# Mutations in a minibinder against a Sphingomonadaceae ABM domain-containing protein

The starting design is a 92-residue helical minibinder that sits against an ABM domain-containing protein from Sphingomonadaceae, mainly through its first two helices and the loop between them. All structures and outcomes here come from computational prediction, not from experiment.

Target: MLLEIAEIEVRPGAEDEFARAMRETGVPHLAACEGVVSARFGRGVENPSKFTFNVVWTSMEAHQAVRDLEDFGKFRAAFGDLTIGGAMSHYEMDEALAGPSA

Starting design: SEEIDRMIENLRNSKYQLPFPFPNPALARRLVKDAIKENPKAKKFLERLEKIIEEIEEAEEKGKYDIDLYYELMDKAREKLIELLEELKEEL

Folding the sequences together gives this model.
Amino acid sequence: MLLEIAEIEVRPGAEDEFARAMRETGVPHLAACEGVVSARFGRGVENPSKFTFNVVWTSMEAHQAVRDLEDFGKFRAAFGDLTIGGAMSHYEMDEALAGPSA
Amino acid sequence: SEEIDRMIENLRNSKYQLPFPFPNPALARRLVKDAIKENPKAKKFLERLEKIIEEIEEAEEKGKYDIDLYYELMDKAREKLIELLEELKEEL
């Protein structure tokens, strides 16, 4: 399974609008994409204009194929002009170990 | 403007970070349109920007089955967008 960690920078002052757009439209569409196991969205603590998406894909091939999916197009469209840029990294994940608070 | 500077910085720092929604054509279009409000000569950047956006779209299509090609083409479009934004800033 492939973990994608994305970091997105949002225009100063557009953070609440972006968070709302992602919660209401963007992340639901991302999570609906074929090949997505899970999708998590978060706001930066140290820098509130930074956001993260943690997406678990079934494979790198599934991730690359997502660009043809209507749901992915709707996810991308929900960004509008609110974002300045971003970065992402990919990791092959070992089995998770449950902690006592799981 | 500050937003132009921030976009340039993100584009420079993101060389290996595609294909997540980046570069952002919607932001680039807004920045050019706003610049035209301050200086009508910036209108010349609209056609150039739309050609860069076509290159981004082509990179997404061609890179559908070839991730190395995707990164190569997108990196070229990223460099062109940086040049456009730098020139745009100088017109303001």

Residues belong to the binder unless marked as the target's. In the loop, F20 occupies a hydrophobic pocket of target A6, I8, F53, F75, F79 and M88, flanked by P19 and P21. R6, N10 and L27 gather around target I84. Salt bridges link E3, R6 and R30 to target R11, E9 and D81, respectively. Each mutant is built on and compared with the template, the best design so far.

(1) With E3L and F20W, the target is predicted to find the binder a tighter partner. L3 trades the salt bridge for packing on target R11 and I84, while W20 sets a larger ring against target A6, I8, F53 and F75. Either added nonpolar surface could help, and both mutations enter the template.

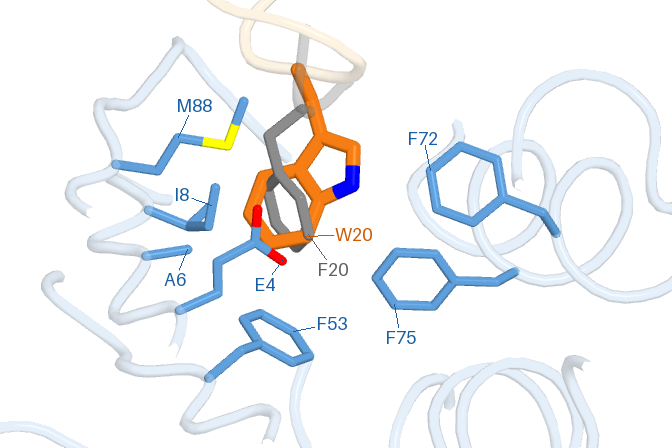
F20W near target I8, F53 and F75, with the old side chain gray, the new one orange and target residues blue. In every panel, a dashed line is a polar contact in that particular model; the description keeps to bonds found in a majority of the models.

(2) One would expect the M7N, P19N and F22E mutant to bind more weakly. N19 gives up proline's packing on target H63, V66 and F72, and E60 loses its salt bridge to target R76. Positions 7 and 22 make little contact before or after.

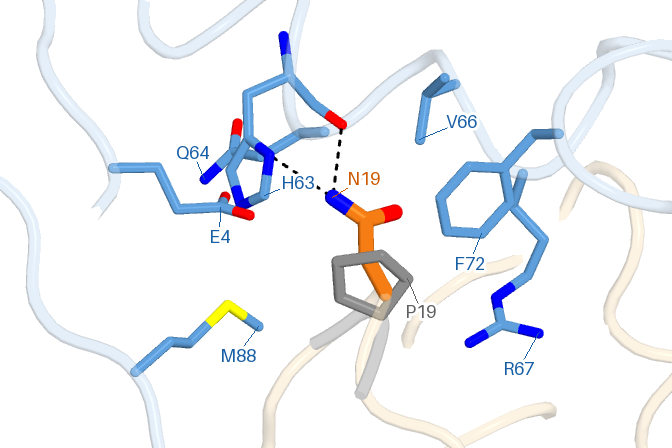
P19N with target H63, V66 and F72.

(3) With R6E, R30K and Y65K, the modelled complex is likely looser. E6 places a negative charge beside target E9, where arginine forms a salt bridge. K30, although still positive, loses the bridge to target D81. Position 65 gives up only a glancing contact.

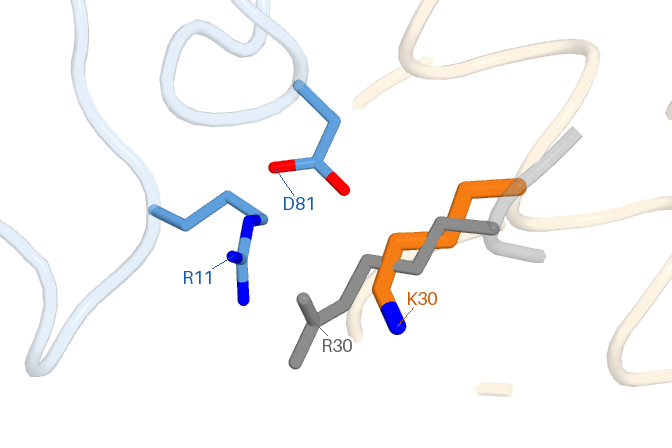
R30K with target R11 and D81.

(4) R6N, R30A and K64G appear to impair predicted binding severely. The mutant cannot be placed reliably, so its contacts are unknown. Removing both arginines that pair with target E9 and D81 is a plausible cause.

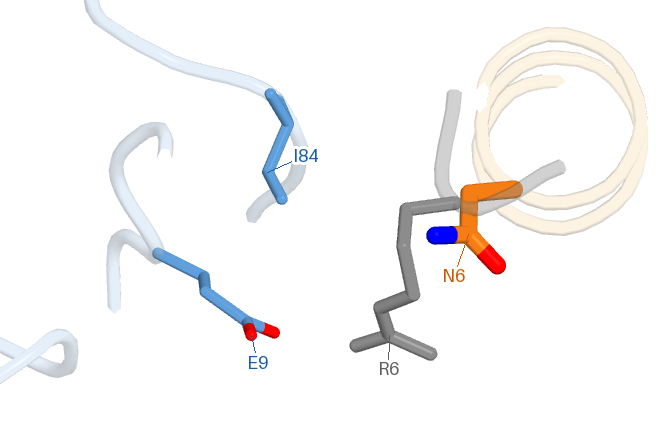
R6N with target E9 and I84.

(5) Given L3E, M7I and W20V, the mutant is expected to fall far short of the template. No dependable binding arrangement emerges. Valine is probably too small for the pocket W20 fills, and the leucine resting on target R11 and I84 is also gone.

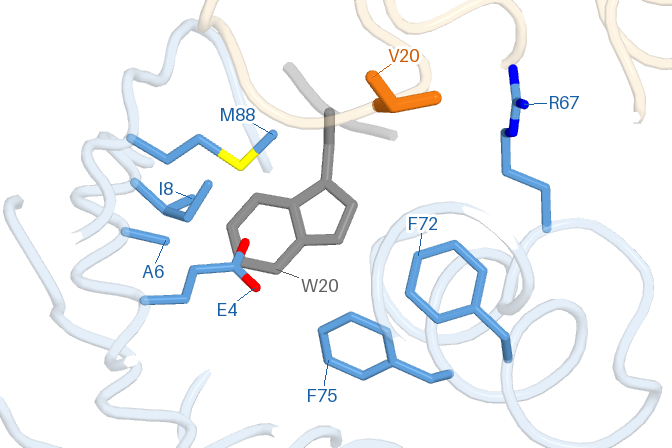
W20V with target A6, I8 and F75.

(6) If N10E and F22L are introduced, the binder becomes a looser partner in the prediction. E10 keeps asparagine's contact with target G85 and adds target I84, but approaches target E9, suggesting repulsion. L22 only grazes target R76, whereas F22 makes no consistent contact in this template.

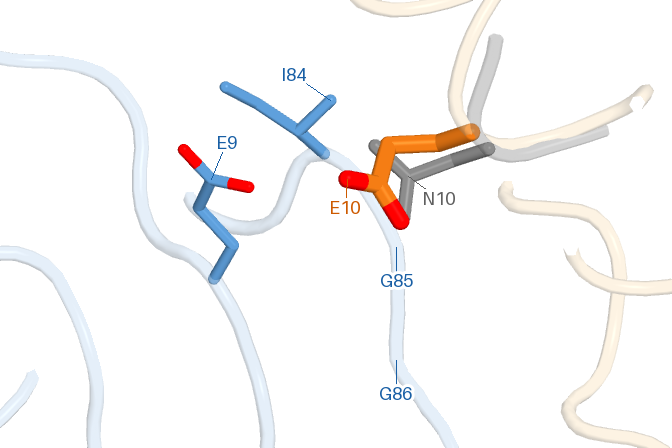
N10E with target E9, I84 and G85.

(7) One would expect R6T with L27Q to weaken binding greatly. The mutant's placement is uncertain. Threonine cannot reproduce the salt bridge to target E9, and glutamine puts a polar amide where leucine lies against target R11 and I84.

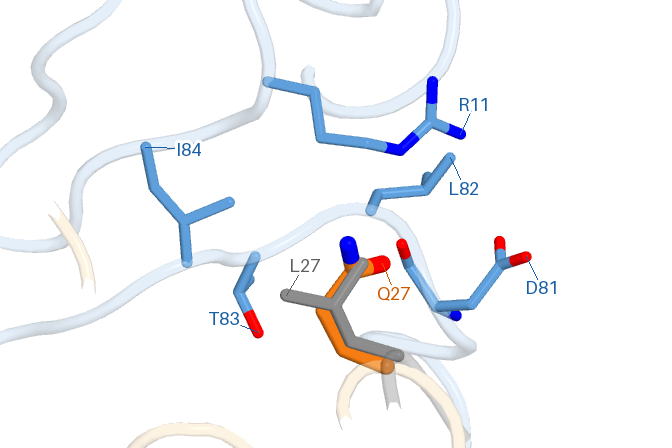
L27Q with target R11, T83 and I84.

(8) The complex bearing N10F, L27M and E47K is predicted to be tighter. F10 extends the contact at target G85 across target E9, I84 and G86. M27 keeps target R11 and exchanges target I84 for T83, while K47 makes no lasting contact. All three are carried forward, their separate effects unresolved.

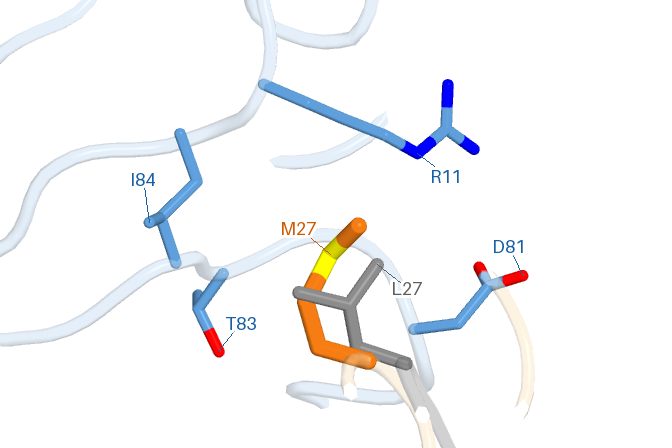
L27M with target R11, T83 and I84.

(9) R6G and P19L appear to cut computed binding sharply. G6 has no side chain to pair with target E9, and L19 loses proline's contacts with target H63, R67 and R76. Glycine may also destabilize the helix, and leucine may leave the loop more flexible.

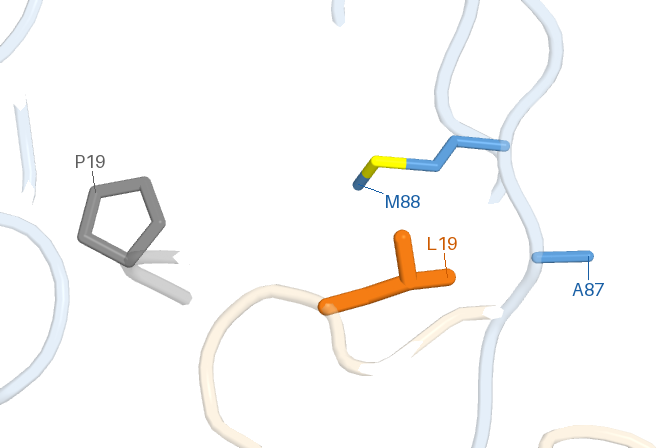
P19L with target A87 and M88, the old binder overlaid on the new pose.

(10) Given F10N, L18Q and D68E, the mutant is expected to roughly equal the template, which is retained. N10 hydrogen-bonds to target E9 and still meets target I84 and G85, perhaps offsetting the lost ring. Q18 brushes target H63, and binder position 68 remains unengaged.

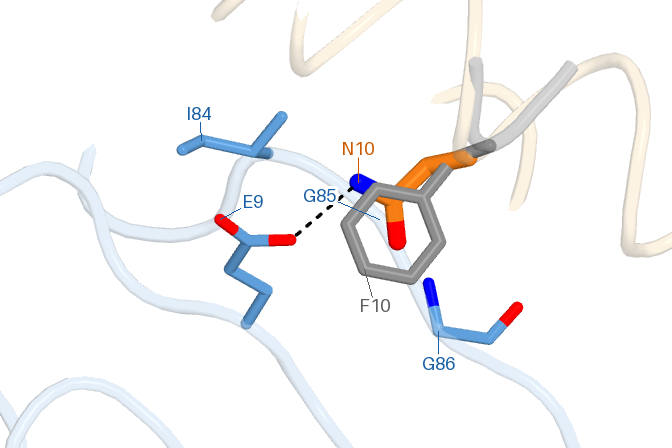
F10N with target E9, I84 and G85.

(11) With F10V, L18N and P21E, the target is predicted to find the binder a looser partner. V10 covers less of the target than F10. E21 leaves proline's site on target R76 and F79 for target A87 and M88, and N18 also reaches target M88, suggesting a displaced loop.

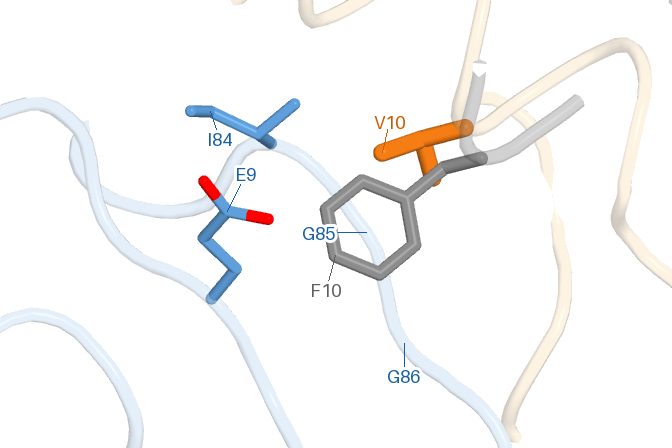
F10V with target E9, I84, G85 and G86.

(12) One would expect the W20Y and P21G mutant to bind about as tightly as the template, which stays. Y20 rests on target F72 instead of the pocket residues, and G21 keeps only a faint contact with target R76. The contacts do not explain this tolerance.

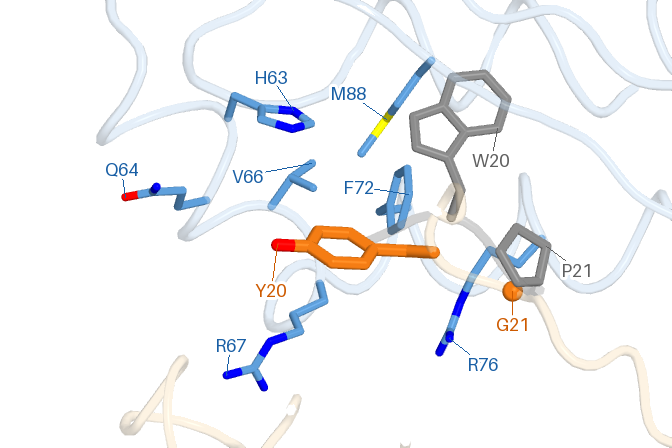
W20Y and P21G with target F72 and R76.

(13) With F10N, W20F and M27Q, the modelled complex is likely much looser. F20 loses the pocket contacts, and Q27 meets target I84 instead of target R11 and T83, though N10 gains hydrogen bonds. Phenylalanine occupies the pocket in the starting design, so its fit probably depends on the surrounding residues.

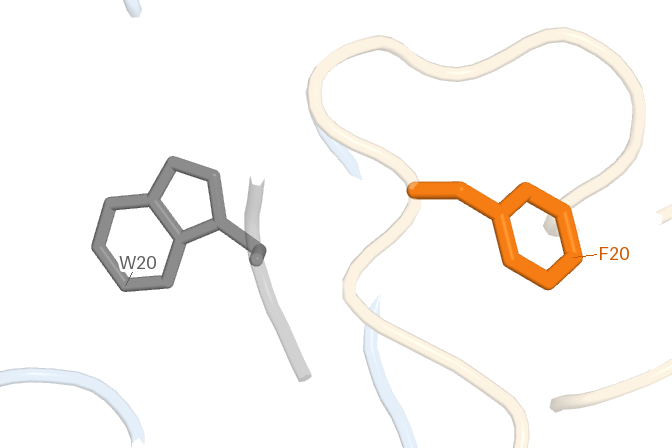
W20F, with the old binder overlaid on the new pose.

(14) M7L, F10T and R30Q appear to impair predicted binding greatly, leaving no trustworthy placement. In the template, M7 and F10 both lie on target I84, and R30 pairs with target D81. Reshaping that packing while removing the charge may be responsible.

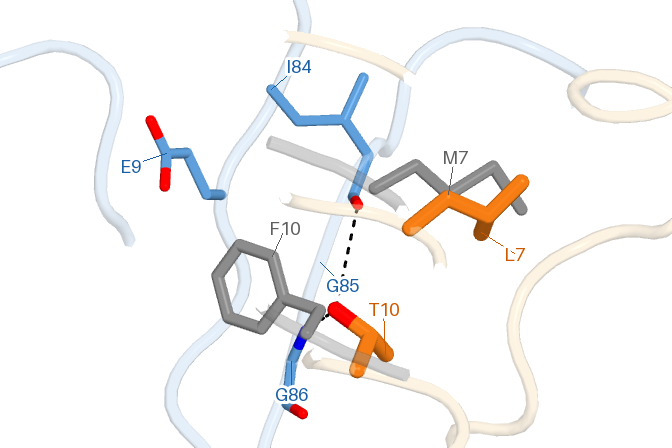
F10T and M7L with target E9, I84 and G85.

(15) Given F10N, W20F and M27N, binding is expected to fall well below the template's. N10 gains hydrogen bonds to target E9 and I84, and N27 to target R11 and T83, but F20 disengages from the target. The new polar contacts apparently cannot make up for the lost loop packing.

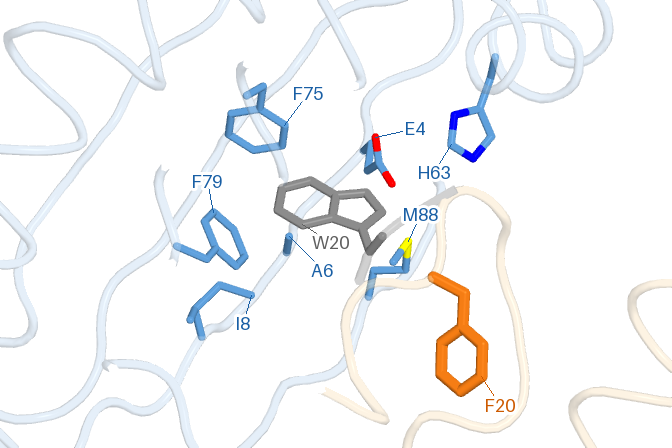
W20F with target I8, F75, F79 and M88.

(16) If F10Q, S14F and W20N are introduced, the binder is predicted to be a far looser partner. Q10 hydrogen-bonds to target E9 and G86, but F14 finds no partner. Of tryptophan's pocket contacts, N20 retains only target M88, consistent with a small polar side chain suiting this site poorly.

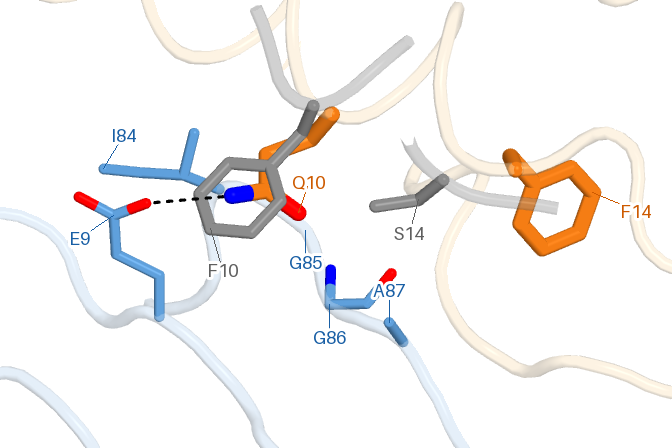
F10Q and S14F with target E9, G85 and G86.

(17) One would expect the M7R, Q17F and Y65I mutant to bind much more weakly. F17 gains packing on target A87 and M88, but R7 only skims target I84, where methionine packs, and I65 loses target D68. L3, F10 and P19 also shed contacts, suggesting a wider disturbance.

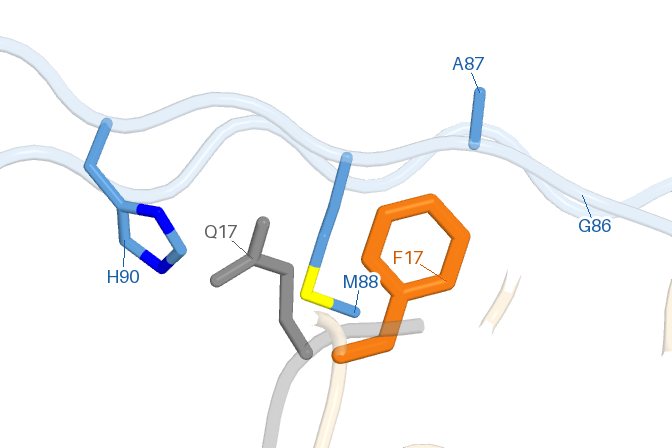
Q17F with target A87 and M88.

(18) The complex bearing F10N, L18Q and L31I is computed to be tighter, and this mutant becomes the template. N10 hydrogen-bonds to target E9, Q18 lightly meets target H63 and R67, and Q17 gains a hydrogen bond to the target G86 backbone. Mutant 10 differs only in carrying D68E instead of L31I. Neither of those positions contacts the target steadily, so the advantage may be indirect.

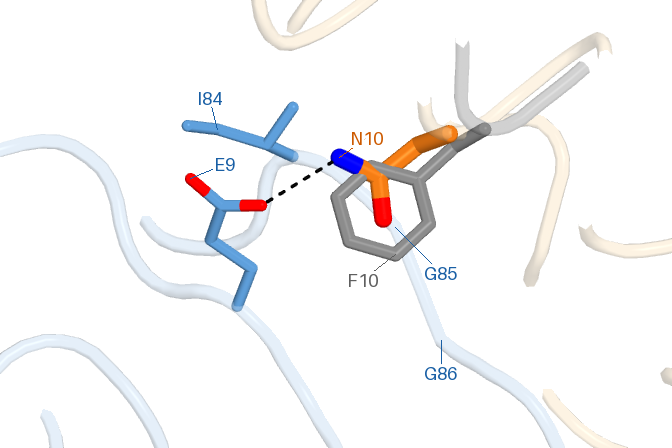
F10N with target E9, I84, G85 and G86.

(19) Q18Y and P21I appear to impair predicted binding. Y18 makes no stable contact, and I21 moves from proline's site on target R76 and F79 to target G86 and A87. W20 loses target I8 and F79, suggesting that the shift partly unseats it.

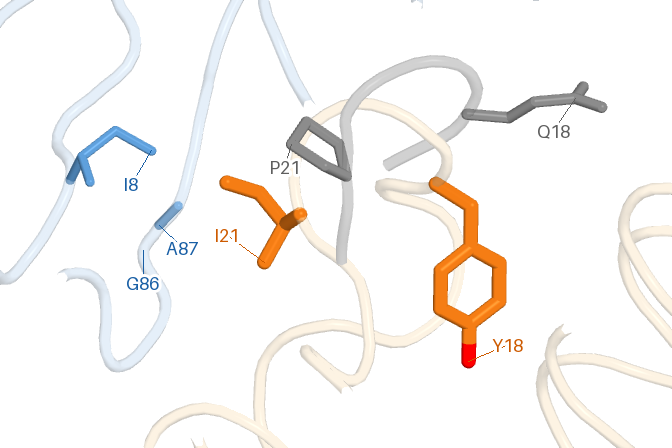
P21I and Q18Y with target I8, G86 and A87, the old binder overlaid on the new pose.

Mutant 18 is the best design overall, carrying E3L, L18Q, F20W, L27M, L31I and E47K. Its interface is modelled with confidence, and its predicted binding is far better than the starting design's.

Final design: SELIDRMIENLRNSKYQQPWPFPNPAMARRIVKDAIKENPKAKKFLKRLEKIIEEIEEAEEKGKYDIDLYYELMDKAREKLIELLEELKEEL

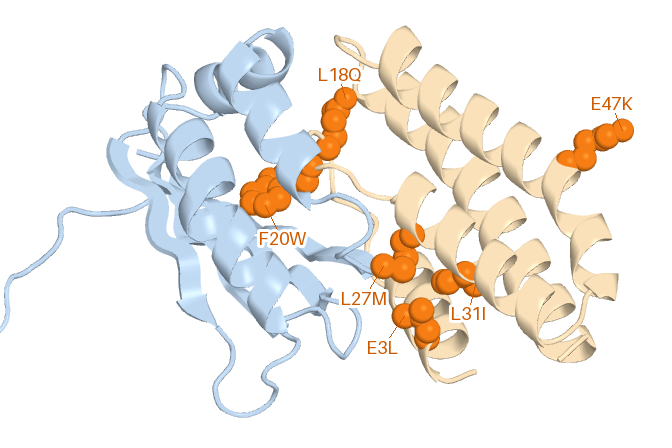
The final complex, with the target pale blue, the binder pale orange and side chains that differ from the start as orange spheres.

The predictions favor a large aromatic residue at position 20. In the final design, tryptophan fills the hydrophobic pocket and hydrogen-bonds to target E4, while F22 packs nearby on target I8 and F79. Tyrosine at 20 is tolerated alongside P21G, but valine and asparagine appear only in mutants predicted to be much weaker. Apart from that glycine, replacing P19 or P21 accompanies weaker predicted binding, so both prolines are worth keeping.

Around target R11 and I84, the predictions favor nonpolar side chains such as L3, M7 and M27, and disfavor designs with an amide at 27. Position 10 accepts either asparagine for hydrogen bonding or phenylalanine for packing. Arginines at 6 and 30 suit target E9 and D81, and acidic residues at 6 or 10, beside target E9, are best avoided. Because every mutant combines mutations, these single-position preferences remain inferences.